Designing a minibinder for a liver-like fatty acid-binding protein

The target is a liver-like fatty acid-binding protein from Phlebobranchia.

Target sequence: MVDAFLGTFVVETRNNFDGFMKGVGVPDEYIEIARKVFPTTEITKDGDSFTVKRIRPQKTTSNTFKLGEETEVETIKGDKVKVTINMVGSQMVTKGENYCVTTEMDGGKLKETITLKGHTLTRWSKRA

Starting binder sequence: DASSESEAEARRFLREILRIAERHFRRRGVSDAVIQRIKRQVYREFERRKGSLGPRQLIQALAQFIFDLMRRYRPRKQ

The predicted pose of the binder on its target:
């Protein structure tokens, strides 16, 4: 099941992007640019270790982790948060304080539901 | 052809992103002369990289370059 998430994905569509970005405190000029540039996510695996590379308009980040172990990730706003990443059924769930990302396959697209500081963004990415 | 169309698309995105960044610089009191130098710098970066990056990767690289420039002229916090 986790192998379904491996690969390169480019964001295609988003729900509540402006509301989310404003809600978590991103300035308007940055939102305007970020809205026009669709990020890429690369997910690879080496044994028990996963690497998630996020190519975002403002910054590229990389995080290597094992499921069930606490790790530190950078949120879409750029904050660093301690999380644990696990499989729950067919979903990959990243969970920390006031931060949660649920990742699942939805009609061949990578669907991510991102909650940060009580604000929620949903996005769908096509495999590249 | 598709690669020529893709470059034109990247140029359109770059123009739009620069228009937004220009508003940011003007709000921070950056002079017209400095803004024009910044724009020339960004277009030089576009020309330098377009031969070695695909259109999507080029847009990402230029967005990061522009964000870096905008951060240099962002003196305040919310």
């Amino acid at each position: 099941m986790v192998d379904a998430f491996l690969g390169t994905f480019v964001v295609e569509t988003r729900n509540n992007f402006d509301g989310f970005m404003k809600g978590v405190g991103v300035p308007d000029e940055y939102i305007e640019i970020a809205r026009k540039v669709f990020p890429t996510t690369e997910i690879t695996k080496d044994g028990d270790s996963f690497t998630v590379k996020r190519i975002r308009p403002q910054k590229t980040t990389s995080n290597t982790f094992k499921l069930g172990e606490e790790t530190e990730v950078e949120t879409i706003k750029g904050d660093k948060v301690k999380v644990t990443i696990n499989m729950v059924g067919s979903q990959m769930v990243t969970k920390g304080e006031n931060y949660c990302v649920t990742t699942e396959m939805d009609g061949g697209k990578l669907k991510e539901t991102i909650t940060l500081k009580g604000h929620t963004l949903t996005r769908w990415s096509k495999r590249a | 052809d598709a690669s020529s169309e893709s470059e034109a698309e990247a140029r359109r995105f770059l123009r739009e992103i620069l228009r937004i960044a220009e508003r940011h610089f003007r709000r921070r009191g950056v002079s017209d002369a400095v803004i024009q130098r910044i724009k020339r710098q960004v277009y030089r970066e576009f020309e330098r990289r377009k031969g070695s990056l695909g259109p999507r990767q080029l847009i990402q690289a230029l967005a990061q370059f522009i964000f870096d420039l905008m951060r240099r002229y962002r003196p305040r916090k919310q």

All structures and changes in binding described here are computed predictions, not measurements.

Problem 1. In the binder's first helix, Ile17 rests against target Ile33 and Arg27 forms a salt bridge with target Glu29. In its third helix, Gln60 touches target Val37 and Ile55 and hydrogen-bonds to the Phe38 backbone. After I17F, R27Y and Q60E, is predicted binding up, down or flat?

Solution. Down, sharply, and the variant cannot be placed reliably on the target. Tyrosine cannot keep the salt bridge, and glutamate puts a charge beside hydrophobic residues, so either may contribute.

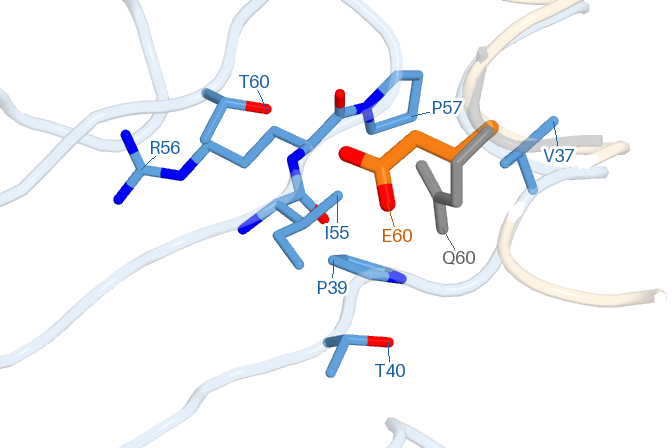
Q60E overlaid on the parent pose near target Val37 and Ile55, with the old side chain gray, the new one orange and target residues blue. Each close-up shows one of several predicted models, with close polar atoms joined by dashes; the text counts only contacts that most of the models share.

Problem 2. Binder Glu16 pairs with target Lys36. Might a variant combining E16D with I17M, beside target Ile33, and R27V, opposite target Glu29, be expected to bind more poorly?

Solution. Yes, much poorer binding is expected, with no dependable pose. Aspartate has less reach than glutamate and valine has no charge, so salt bridges may be lost on both sides of target Ile33.

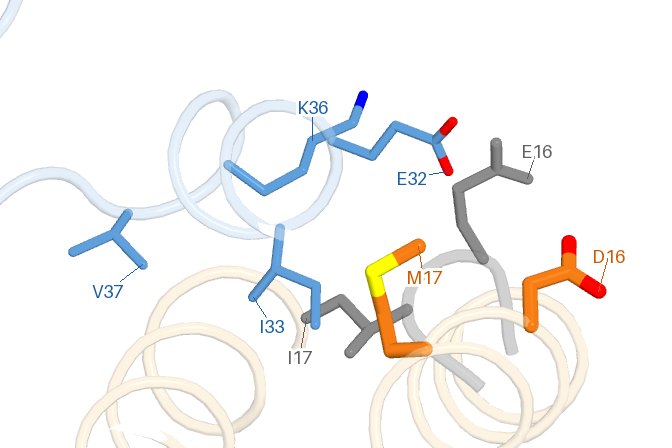
I17M and E16D with target Glu32, Ile33, Lys36 and Val37.

Problem 3. This round tries I17M, Q60F, R71Q and Q78L. Binder Ile17 and Gln60 have their starting contacts, Arg71 grazes target Tyr30 and Gln58, and Gln78 has no lasting partner. Would one anticipate weaker predicted binding than with the parent sequence?

Solution. No, far better binding is predicted, and this becomes the parent sequence. Phe60 spreads across target Val37, Phe38, Pro39, Ile55, Arg56 and Pro57. Met17 stays against target Ile33, Gln71 meets target Tyr30, and Leu78 remains free. Covering a largely hydrophobic patch with the new ring is a plausible gain, though no swap is tested alone.

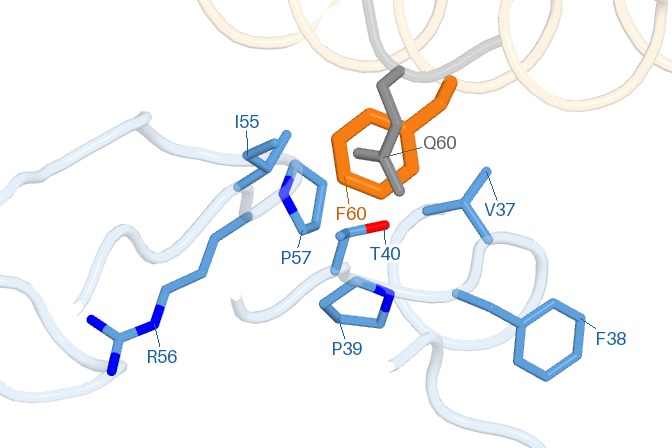
Q60F with target Val37 to Thr40 and Ile55 to Pro57.

Problem 4. Binder Phe67 nestles among target Tyr30, Ile33, Ala34, Pro57 and Gln58, while Met70 covers target Glu29, Tyr30 and Ile33. Ala63 meets target Val37, and Phe13 began beside target Lys36. Should the combination F13M, A63G, F67L and M70A be avoided?

Solution. Yes, predicted binding drops steeply and no clear pose emerges. Every swap shrinks a side chain, probably hollowing out the hydrophobic contact, and glycine may also loosen the third helix.

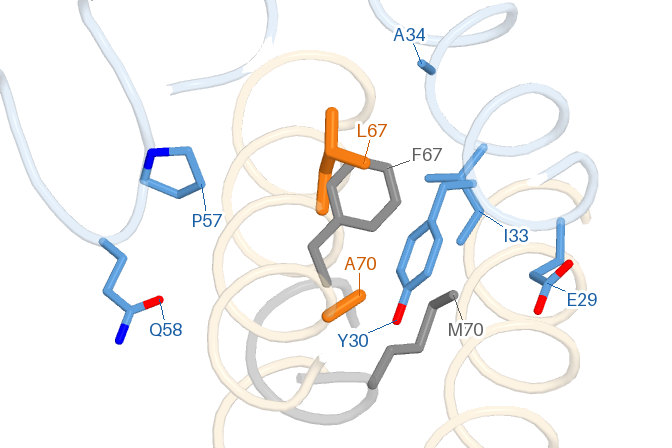
F67L and M70A with target Tyr30, Ile33, Ala34 and Pro57.

Problem 5. Binder Ile20 lies along the target helix at Glu29, Glu32, Ile33 and Lys36, and Phe60 covers the patch around target Val37 and Ile55. Is a variant with I20M and F60W an improvement on the parent sequence?

Solution. No, it is predicted to be a long step backward, with an uncertain pose. Both positions stay hydrophobic, which points to shape: tryptophan may be too bulky, or flexible methionine may fit less snugly than isoleucine.

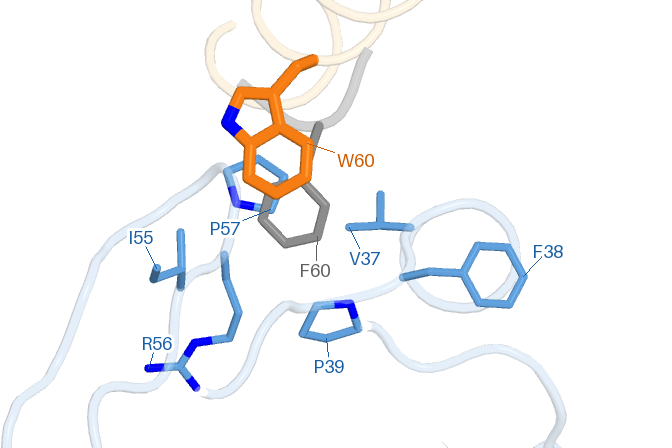
F60W with target Val37, Phe38, Pro39, Ile55 and Pro57.

Problem 6. Binder Met17 touches target Ile33, and Ala63 touches target Val37. Gln64 leans on target Pro57 and hydrogen-bonds to Thr60 and the Arg56 backbone. Where does predicted binding go after M17L, A63W and Q64L: up, down or nowhere?

Solution. Far down, without a trustworthy pose. Leucine cannot make glutamine's side-chain hydrogen bonds, and tryptophan probably needs more room than the alanine site offers.

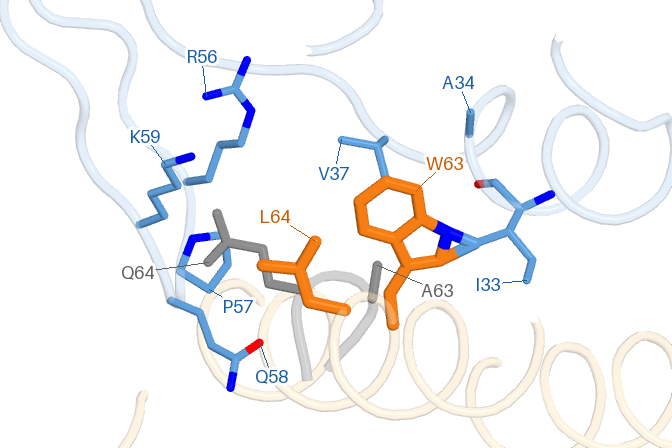
A63W and Q64L with target Val37 and Arg56 to Lys59.

Problem 7. The swaps are F25W, R49K, F67Y and R74A. Only binder Phe67 has steady target contacts, between the Tyr30 helix and the Pro57 loop. Might this variant be expected to bind more poorly?

Solution. Yes, considerably so in the prediction. Tyr67 keeps most of the ring's contacts and adds hydrogen bonds to the backbone of target Tyr30 and Ala34, while the other new residues stay off the interface. The contacts do not explain the loss. Burying a hydroxyl may cost more than it returns, or the other swaps may disturb the binder's fold.

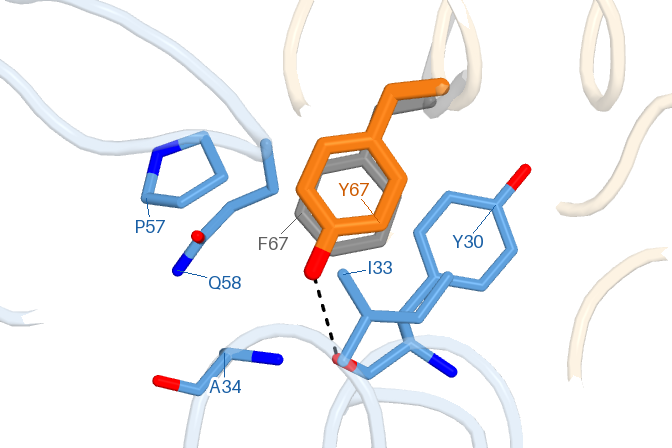
F67Y with target Tyr30, Ile33, Ala34, Pro57 and Gln58.

Problem 8. Binder Ile59 only brushes target Val37, Phe60 covers its broad patch, and Gln71 rests on target Tyr30. Would one anticipate weaker predicted binding after I59L, F60I and Q71R?

Solution. No, better binding is predicted, and all three swaps join the parent sequence. Leu59 still brushes target Val37, Ile60 touches just Ile55, and the restored Arg71 hydrogen-bonds to the target's Gln58 backbone. Binder Ala63 now meets target Pro57, and Gln64 regains a backbone hydrogen bond to it. The smaller hydrophobic residue at 60 may let the helix settle against this loop.

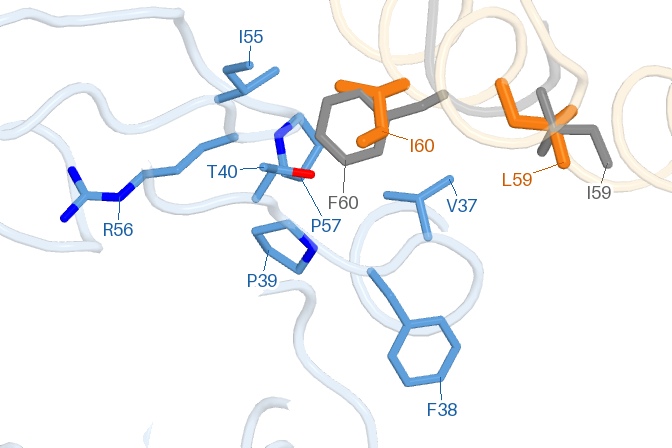
F60I and I59L with target Val37, Phe38, Ile55 and Pro57.

Problem 9. Binder Met17 and Phe67 both contact target Ile33, which Ile66 only skims. Should M17I, I66T and F67Y together be avoided?

Solution. Yes, predicted binding falls heavily and the pose becomes unreliable. Ile17 was compatible with the starting pose, so the new hydroxyls in a hydrophobic region are likelier causes. Tyr67 has now appeared in two poor variants, though never alone.

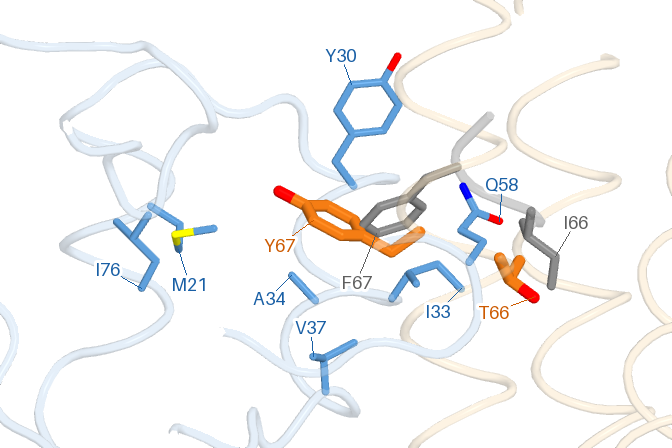
F67Y and I66T with target Tyr30, Ile33, Ala34 and Val37.

Problem 10. Binder Ile20 lines the target helix around Ile33, Ala63 meets target Pro57, and Arg71 bonds to the target's Gln58 backbone. Do I20M, A63G and R71I improve on the parent sequence?

Solution. No, they are a major setback in predicted binding and yield no convincing pose. Met20 and Gly63 each recur from earlier losses, and the side chain of Ile71 cannot donate a hydrogen bond. Any of these could matter.

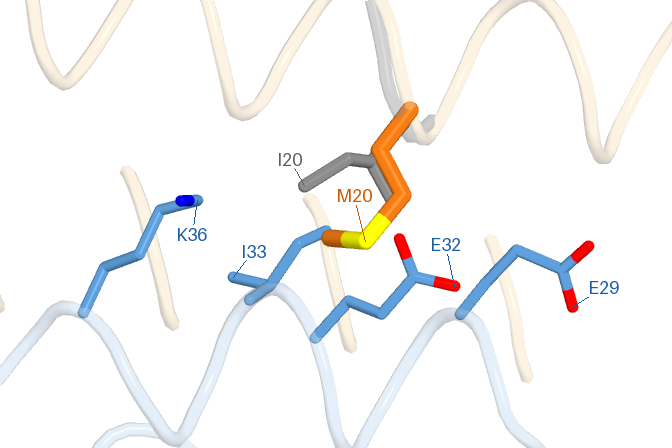
I20M overlaid on the parent pose with target Glu29, Glu32, Ile33 and Lys36.

Problem 11. Binder Ile20 and Phe67 flank target Ile33, Arg23 pairs with target Glu29 and Glu32, and Gln64 bonds to target Arg56, Pro57 and Thr60. With I20L, R23M, Q64E and F67M, does predicted binding rise, fall or hold?

Solution. It falls a long way, and the binder shifts. Leu20 loses target Lys36, Met23 merely touches Glu29, Glu64 meets Val37 and Pro57 without the hydrogen bonds, and Met67 leaves the Pro57 loop. Binder Glu16 also parts from target Lys36 and approaches the like-charged Glu32. Losing polar anchors on both helices probably lets the interface slide.

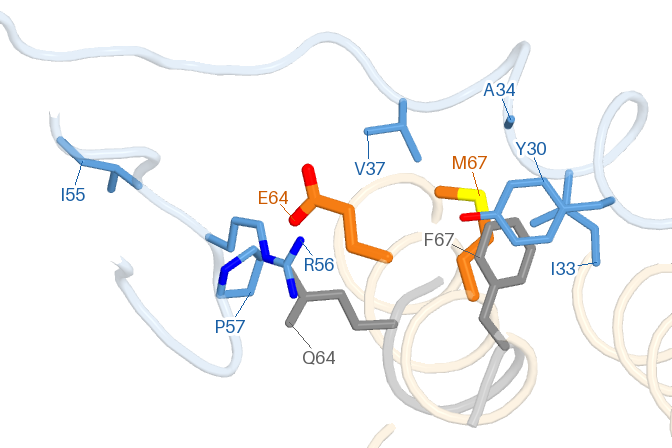
F67M and Q64E with target Tyr30, Ile33, Val37 and Pro57.

Problem 12. Binder Arg27 pairs with target Glu29, and Ala63 sits against target Pro57. Might R27V with A63K be expected to weaken binding?

Solution. Yes, far weaker binding is expected, and the pose is unresolved. Valine again removes a salt bridge, while lysine likely forces a long, charged side chain into a tight hydrophobic spot.

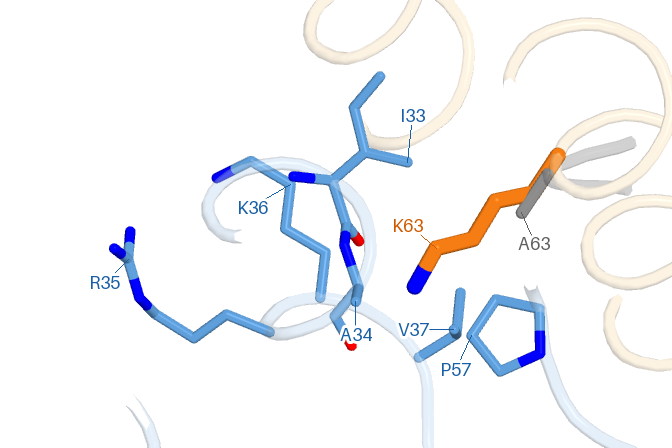
A63K overlaid on the parent pose with target Ile33, Val37 and Pro57.

Problem 13. Binder Gln64, Phe67 and Arg71 all engage the target stretch from Arg56 to Thr60, and Phe67 also reaches the Tyr30 helix. Would a variant with Q64N, F67R and R71K be predicted to bind less well than the parent sequence?

Solution. Yes, much weaker binding is predicted, in a different pose. Asn64 lands on target Pro27, Arg67 pairs with target Glu29, and Lys71 has no stable partner. A charge in place of the central ring probably makes the original arrangement unfavorable.

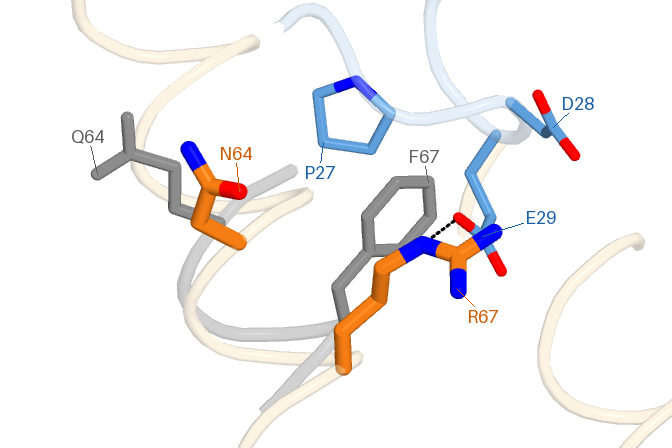
F67R and Q64N, with the parent binder overlaid on the new pose, beside target Pro27, Asp28 and Glu29.

Problem 14. Binder Ala21 lightly touches target Ile33, as Leu59 does target Val37. Should the pair A21N and L59I be avoided?

Solution. Yes, predicted binding drops greatly, leaving no reliable pose. Earlier parent sequences tolerated Ile59, so suspicion falls on Asn21, which is larger, more polar and less suited to a helix than alanine.

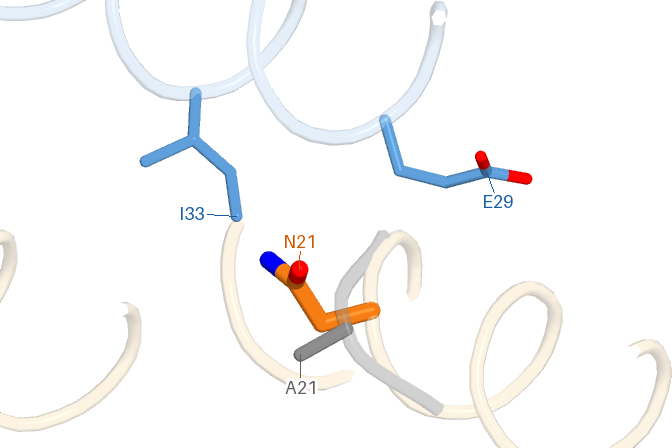
A21N overlaid on the parent pose with target Glu29 and Ile33.

Problem 15. Neither Ser4, in the binder's opening loop, nor Leu69, in its third helix, touches the target consistently. Is a variant with S4P and L69I an improvement?

Solution. Yes, it is a predicted improvement and becomes the parent sequence. The new residues make no steady contacts either, but binder Ser3 now meets target Phe38, Arg56 bonds to that residue's backbone, and Met17 reaches target Lys36. Binder Gln64 loses its backbone bond to target Pro57, and Phe67 leaves target Ala34. The benefit seems indirect, perhaps from proline stiffening the loop or isoleucine adjusting the helices.

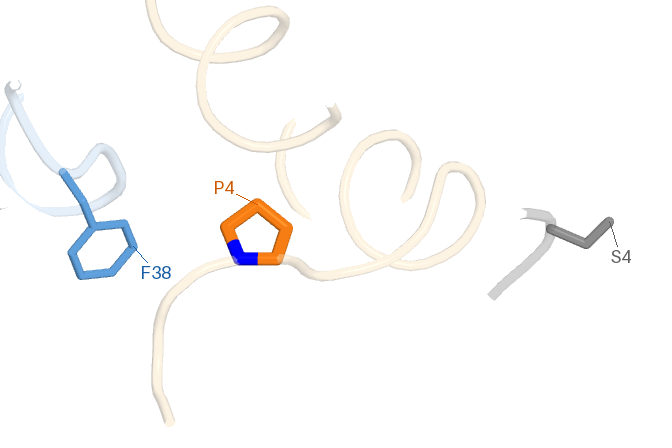
S4P, with the parent binder overlaid on the new pose, beside target Phe38.

Problem 16. Binder Phe13 grazes target Lys36 and Phe38, His24 rests on target Glu29 and Tyr30, and Gln64 bonds to target Arg56 and Thr60. After F13N, H24V and Q64R, is predicted binding up, down or flat?

Solution. Down, though less severely than in the other losses. Arg64 keeps those bonds and adds one to the target's Pro57 backbone, but Asn13 loses target Phe38 and Val24 loses Tyr30. Binder Ile20 also makes less contact, and Arg27 gives up target Glu29. Salt bridges form elsewhere, yet apparently do not offset the looser fit of the first helix.

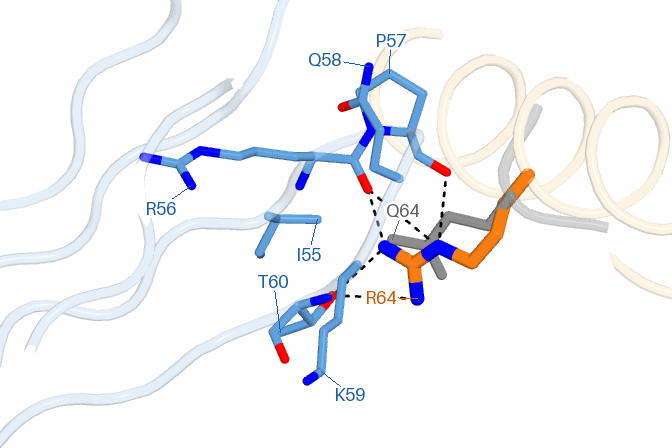
Q64R with target Ile55 to Thr60.

Problem 17. Binder Arg23 pairs with target Glu32, Ala63 meets target Pro57, and Phe67 and Met70 share target Tyr30 and Ile33. Might the variant with R23E, A63H, F67H and M70L be expected to bind more poorly?

Solution. Yes, far poorer binding is expected, with no credible pose. Glu23 would face the target's negative charges, and the histidines would bring polarity into the hydrophobic center, with likely crowding at 63.

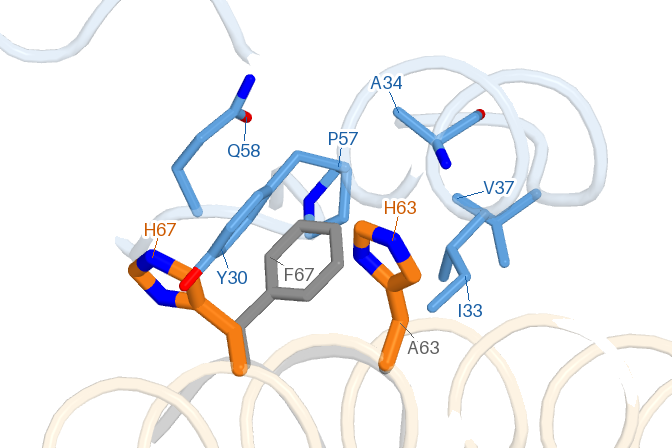
A63H and F67H overlaid on the parent pose with target Tyr30, Ile33, Val37 and Pro57.

The best design is the one from round 15, which has a confidently modelled interface and is predicted to bind far better than the start. It carries S4P, I17M, I59L, Q60I, L69I and Q78L.

Final binder sequence: DASPESEAEARRFLREMLRIAERHFRRRGVSDAVIQRIKRQVYREFERRKGSLGPRQLLIALAQFIFDIMRRYRPRKL

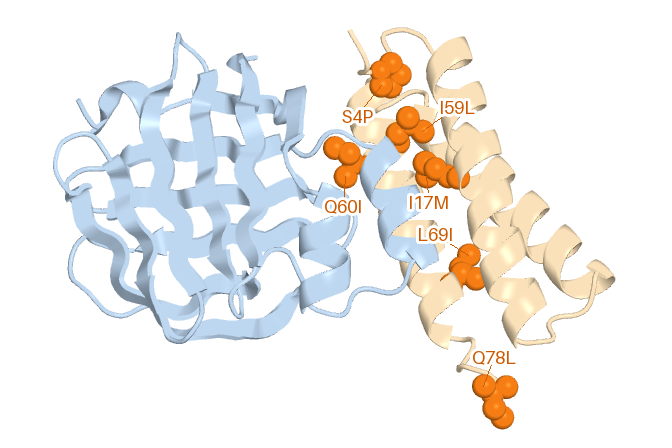
The final complex, with the target pale blue, the binder pale orange and side chains that differ from the start as orange spheres.

Because swaps always came in groups, lessons about single positions are inferences. The predictions favor a hydrophobic center over target Tyr30, Ile33 and Pro57, built from binder Met17, Ile20, Phe67 and Met70, with small alanines kept at 21 and 63. Near target Ile55, they favor a medium-sized hydrophobic residue at binder position 60: isoleucine or phenylalanine, rather than tryptophan or glutamate.

Around that center, they favor matched polar partners. Binder Glu16 faces target Lys36, binder Arg23 and Arg27 face target Glu32 and Glu29, and binder Gln64 bonds to target Thr60 and the Arg56 backbone. Binder Arg56 and the opening loop add contacts at target Phe38. The predictions argue against removing or reversing the paired charges, putting glycine or a large side chain at 63, and replacing Phe67 with anything smaller or more polar.